Side-chain replacements in a minibinder against a bacterial cupin

The target is a bacterial cupin type-2 domain-containing protein: MPDRPSCIRSTSAVAEHTHVYPQSDEPMGPVRRIGKEAGLERLGINIQRLPPGTRSSWPHAEENEEEFVYVVSGHVDAWIDGHLHPMAAGDLAAFPAGTGIAHCFINNTEQEAVLLVGGEAPKAGSRIFYPVNPSRRQDMPEAYWWSDVPQRELGEHDGLPDALRERRR

The starting design is an 86-residue minibinder: MLTKEEKELIEKLVDIVENMIIMELADAESSFGQTDEDVIELYAKFFMDLIEEEYEDLFKGNPDFAKLFKKKMEKRVEELKKEYAD

Co-folded model of the target and the binder:
Amino acid sequence: MPDRPSCIRSTSAVAEHTHVYPQSDEPMGPVRRIGKEAGLERLGINIQRLPPGTRSSWPHAEENEEEFVYVVSGHVDAWIDGHLHPMAAGDLAAFPAGTGIAHCFINNTEQEAVLLVGGEAPKAGSRIFYPVNPSRRQDMPEAYWWSDVPQRELGEHDGLPDALRERRR
Amino acid sequence: MLTKEEKELIEKLVDIVENMIIMELADAESSFGQTDEDVIELYAKFFMDLIEEEYEDLFKGNPDFAKLFKKKMEKRVEELKKEYAD
């Protein structure tokens, strides 16, 4: 009987990493870097765990990198252009490159959520836009800010988990 | 020989690249790399290349500027790798 080939991997065996954005104490949801750990060069595959009161990232839109997010377990709100849209296990959101659809995923529930995130490896010439964190422009190379991002109507939601908003009051 | 202004610009550019590396480490949704050291190396190269392109005339016209920027970046990257090696 042949051994299980190494291209089949248990995601639970991959180490989690947890970090904070510059000048922030916000606890981001920890990530397992699955695709890169398996040797993929052009496709990123991450498993992100979202404890209650956390979010996947700051809201952002990328110019040249496609991304999708699939809810493996639990419930989150997809923050899309300033509006919350509930997602549950089995739901998927996909973000075509160049659209300017700003997004992140927020867990305001009392249970952990788990996301499967797929996206392209970084590409030369790509830019990023943070619609509700514009001060990030000062922290990056000028050429990296997507200054001519397609204009989209922005809803009123601030992109914060409820617990973080309450803590900052 | 580098002017005071050129040395100050180098420090700002090094800080910008470092901030971007830390942002990429924190952006768990789309980070690319196997280990934190891999992420640091990949994005250091990515953003150093972007900076050199943005300031192409200065980098190509002043070899001492380019040398000092690279030297300071290499030191900062090694410090970051050490910080995240645990």

The site combines the target's strands, which carry Arg33, Asn46, His60, Glu62 and Glu67, with surrounding segments at His17 to Pro22, Pro122, and Met140 to Tyr144. The binder lays its first two helices against these segments, while the connecting loop, residues 27 to 34, reaches the strands. All structures and outcomes here are computed, not measured at the bench.

The first design, E29D, ranks better than the start. In the binder's loop, Glu29 hydrogen-bonds to target Ser57 and touches Ser56, Glu67, Phe105 and Val117. The shorter aspartate keeps the Val117 contact and remains near the like-charged Glu67, while binder Leu25 gains a backbone hydrogen bond to target His19. A smaller residue may let the loop settle more comfortably. This design becomes the incumbent, the best so far, on which later replacements are made and judged.

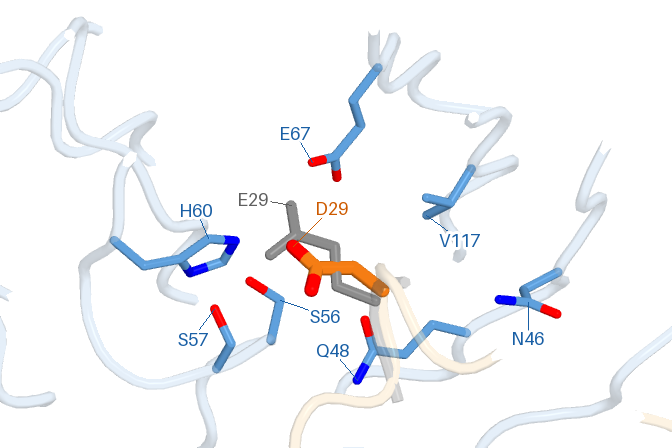
E29D is shown with the old side chain gray, the new one orange, and target residues including Ser57, Glu67 and Val117 blue. These views use one predicted model apiece and draw its polar contacts as dashes; the description keeps to bonds found in a majority of the models.

With A26I+F47L, predicted binding is far weaker. In the incumbent, first-helix Ala26 fits against target His19, Val20 and Tyr21, and second-helix Phe47 rests on target Pro141 and Tyr144. The variant cannot be placed reliably on the target. Crowding by the branched isoleucine is plausible, but neither replacement is isolated.

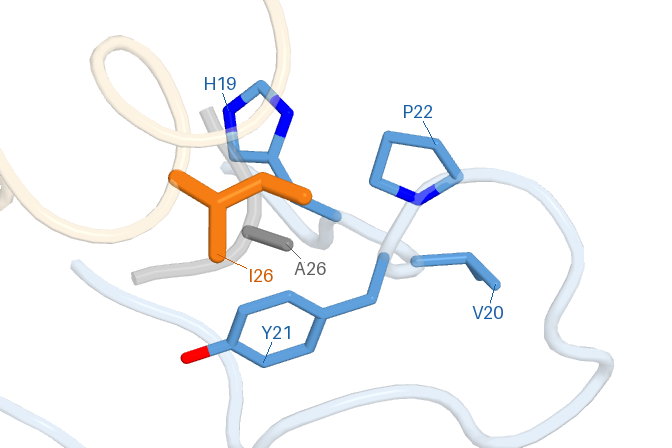
A26I is shown beside target His19, Val20, Tyr21 and Pro22.

D36T ranks worse. Asp36, in the binder's second helix, forms a salt bridge with target Arg33 and hydrogen bonds with His17 and His19. Neutral threonine retains only the bond to His17, suggesting that the carboxylate is valuable for engaging arginine and histidine together.

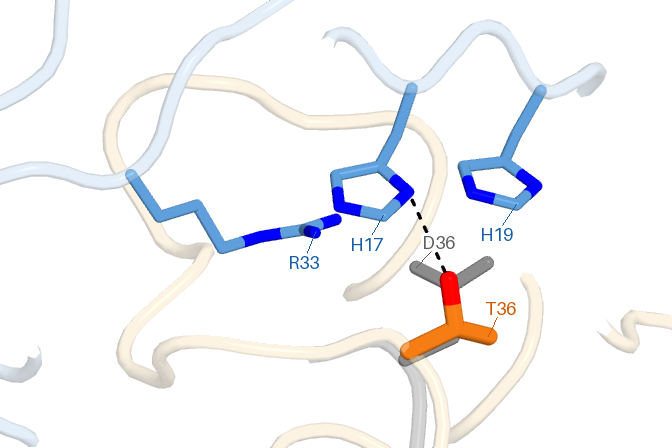
D36T appears with target His17, His19 and Arg33.

D27H leaves the ranking essentially unchanged. The binder's loop residue Asp27 touches target Tyr21 and lies near the negative Glu62; histidine instead hydrogen-bonds to target His60. Binder Asn19 meanwhile loses contact with target Pro22. Removing the like charge is apparently not enough for a net gain, and Asp27 stays.

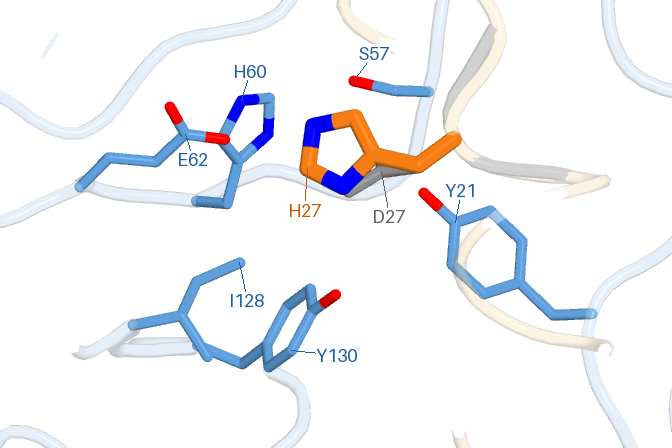
D27H is drawn among target residues including Tyr21, His60 and Glu62.

The predicted effect of A28F+Y84L is strongly negative. In the binder's loop, Phe28 keeps alanine's contact with target Val31 and its backbone bond to Asn46, but neighbouring binder residues Leu25 and Ser31 lose backbone hydrogen bonds to the target. In the third helix, Leu84 scarcely reaches target His19, against which tyrosine rests. Either a displaced loop or the missing aromatic contact could be responsible.

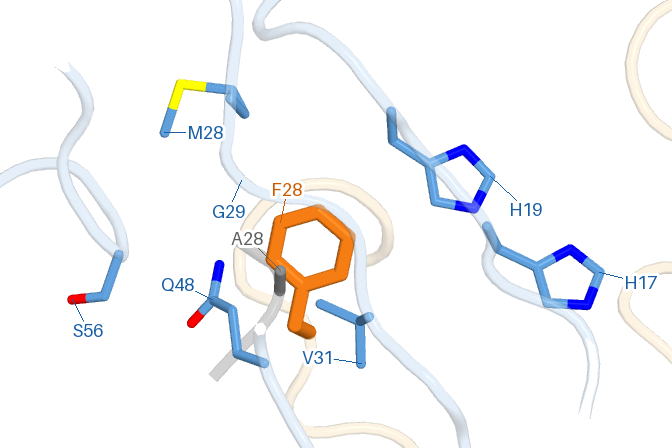
A28F is shown with target residues including His19, Val31 and Gln48.

S31V underperforms in silico by a wide margin. The binder's Ser31 hydrogen-bonds to target Arg33, whereas valine only leans against it, although the backbone bond to target Asn46 survives. The adjacent binder Phe32 also trades contacts with target Lys36 and Glu41 for Glu120. Beyond the lost hydroxyl, branching close to the backbone may disturb this loop.

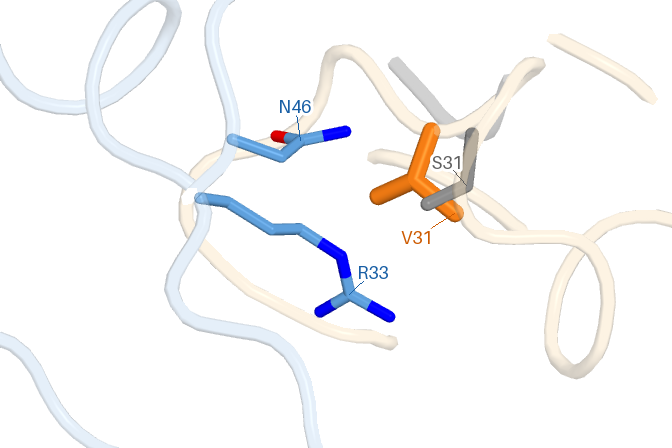
S31V appears beside target Arg33 and Asn46.

Predicted affinity decreases with F47Y. Binder Phe47 contacts both Pro141 and Tyr144 of the target; tyrosine adds a hydrogen bond to Tyr144 but gives up Pro141. The polar bond seems a poor exchange for nonpolar contact with the proline ring.

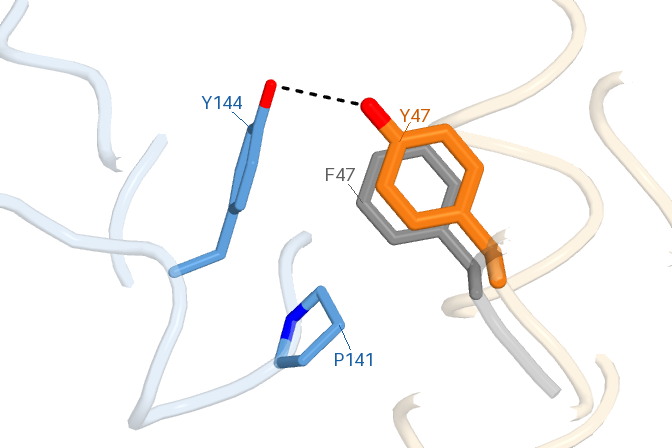
F47Y is drawn with target Pro141 and Tyr144.

G33K ranks far worse. The binder's Gly33 only grazes target Arg33 and Lys36, and the lysine variant has no dependable modelled placement, so contacts do not explain the result. The loop may need glycine's conformational freedom, or a positive charge may be unwelcome beside these basic residues.

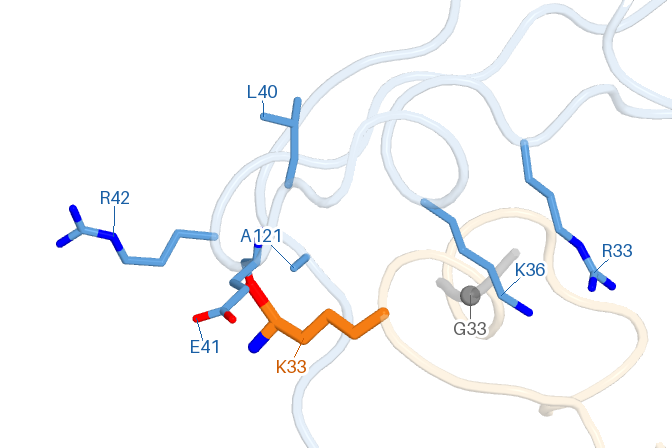
G33K is shown among target residues including Arg33, Lys36 and Glu41.

The predicted effect of F47I is neutral. Like phenylalanine, isoleucine touches both target Pro141 and Tyr144, with some contacts rearranged elsewhere. Set beside the tyrosine result, this suggests that covering the patch with a nonpolar group matters more than aromaticity. The incumbent keeps Phe47.

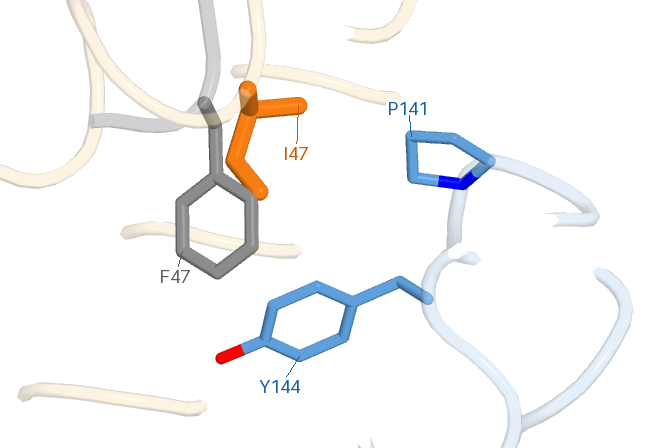
F47I is drawn with target Pro141 and Tyr144.

For L25D+F46Q, predicted affinity decreases sharply. First-helix Leu25 lies against target His19, and second-helix Phe46 against target Pro122, Lys123 and Tyr144. With both made polar, no trustworthy arrangement of the complex emerges. Loss of hydrophobic contact is a likely cause, though the share of each position is unknown.

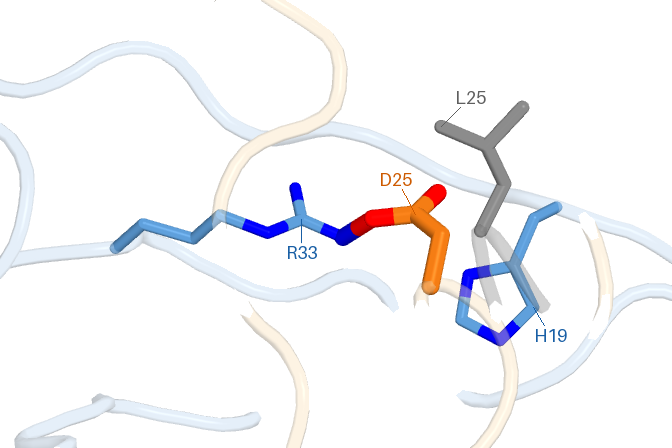
L25D appears with target His19 and Arg33.

D86E ranks level with the incumbent. The binder's terminal Asp86 hardly meets target His17, while the longer glutamate hydrogen-bonds to it. A bond at a presumably mobile chain end may be worth little, and the replacement is not retained.

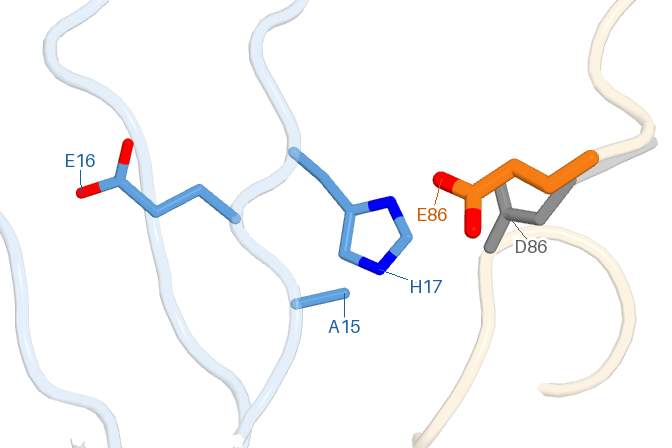
D86E is shown beside target Ala15, Glu16 and His17.

Predicted binding is weaker for E24R+V39A. First-helix Glu24 only brushes target Tyr144, whereas arginine forms salt bridges with target Glu62 and Glu65. In the second helix, however, alanine largely gives up Val39's contact with target Arg33. Binder Ala26 also loses its contacts with target His19 and Val20. These losses may outweigh the new charge pairs, but the two replacements cannot be judged separately.

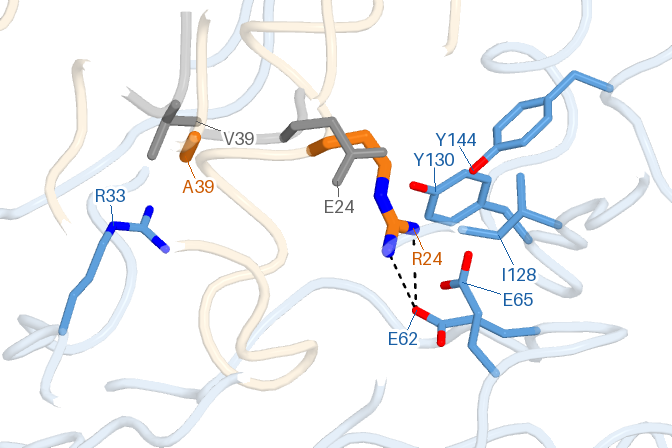
E24R+V39A is drawn with target residues including Arg33, Glu62, Glu65 and Tyr144.

M20A+D27N outperforms the incumbent in silico. First-helix Met20 spreads over target Met140, Pro141 and Tyr144; alanine keeps Met140 and forms a hydrogen bond from its backbone to that of target Asp139. In the loop, Asn27 hydrogen-bonds to target His60 and Glu62, turning a like-charged neighbour into a partner. The smaller Ala20 may let the helix approach more closely, and the amide makes a bond to Glu62 that histidine does not. Either or both could account for the gain. Both join E29D in the new incumbent.

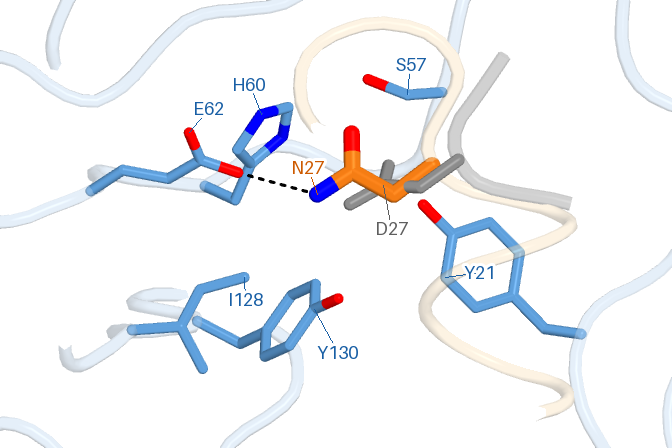
D27N is drawn among target residues including Tyr21, His60 and Glu62.

D86L makes no appreciable difference to the ranking. In this incumbent, binder Asp86 hydrogen-bonds to target His17, while leucine finds no lasting contact. Losing the bond thus seems to matter as little as gaining it, and Asp86 remains.

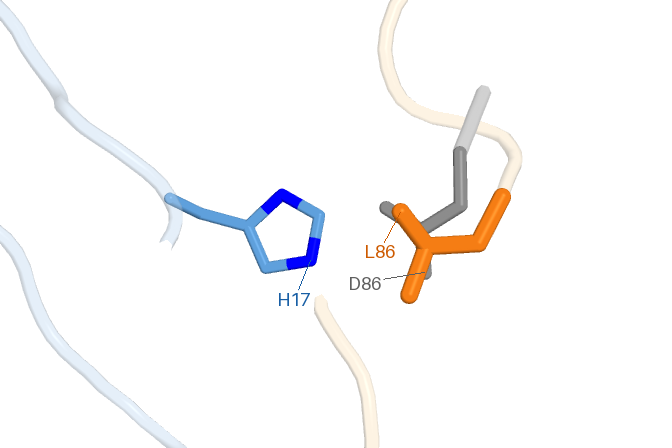
D86L is shown beside target His17.

With S31K+F46Y, predicted affinity holds about steady. Lysine forfeits the hydrogen bonds between binder Ser31 and target Arg33. Tyr46 preserves phenylalanine's contacts with target Ala124 and Tyr144 and adds hydrogen bonds to the backbone of target Gly125 and Ser126. Gain and loss may cancel, or both may be small, with unbranched lysine suiting the loop better than valine. The pair is not carried forward.

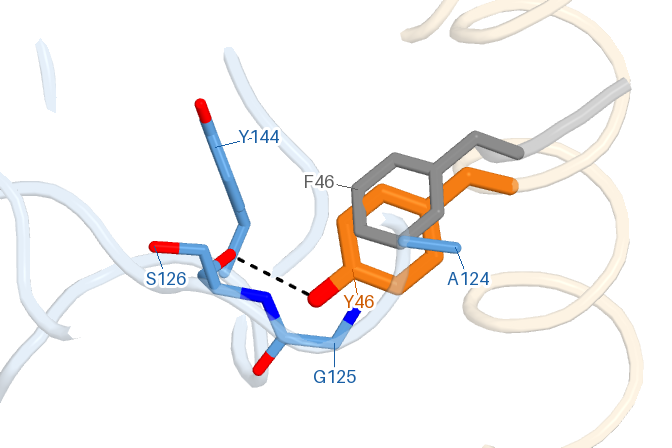
F46Y appears with target Ala124, Gly125, Ser126 and Tyr144.

The best design overall is M20A+D27N+E29D, which ranks far better than the start and has a confidently predicted interface: MLTKEEKELIEKLVDIVENAIIMELANADSSFGQTDEDVIELYAKFFMDLIEEEYEDLFKGNPDFAKLFKKKMEKRVEELKKEYAD

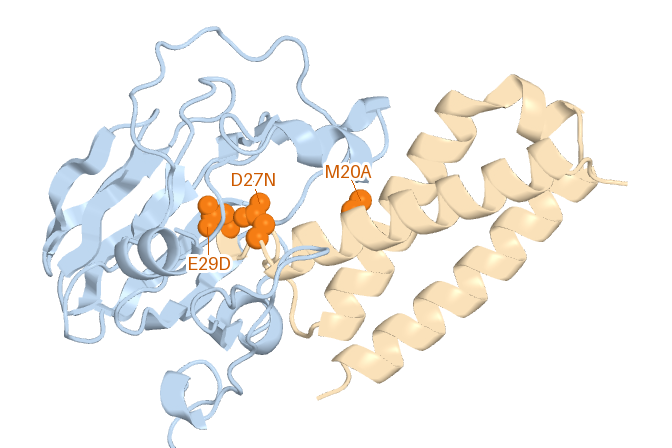
The final complex is shown with the target pale blue, the binder pale orange, and the side chains of M20A+D27N+E29D as orange spheres.

For this target, the predictions favor a binder loop with compact side chains along the strands. Aspartate is preferred to glutamate at position 29, and Asn27, bonded to target His60 and Glu62, is favored in combination with a small Ala20 on the first helix. Ala28, Ser31 and Gly33 are the safer choices around Phe32, the loop's large hydrophobic contact. Binder position 36 is best kept as a carboxylate facing target Arg33 and His19.

Around that loop, the predictions favor hydrophobic or aromatic cover: binder Leu25 and Tyr84 on target His19, a ring at position 46, and phenylalanine or isoleucine at 47 on target Pro141 and Tyr144. The evidence for positions 25, 26, 28, 46 and 84 comes only from paired replacements, and position 86 appears tolerant. The predictions argue against valine at 31, lysine at 33, threonine at 36 and tyrosine at 47, and, less certainly, against bulk at 26 or 28 and charge pairs gained at the expense of close packing.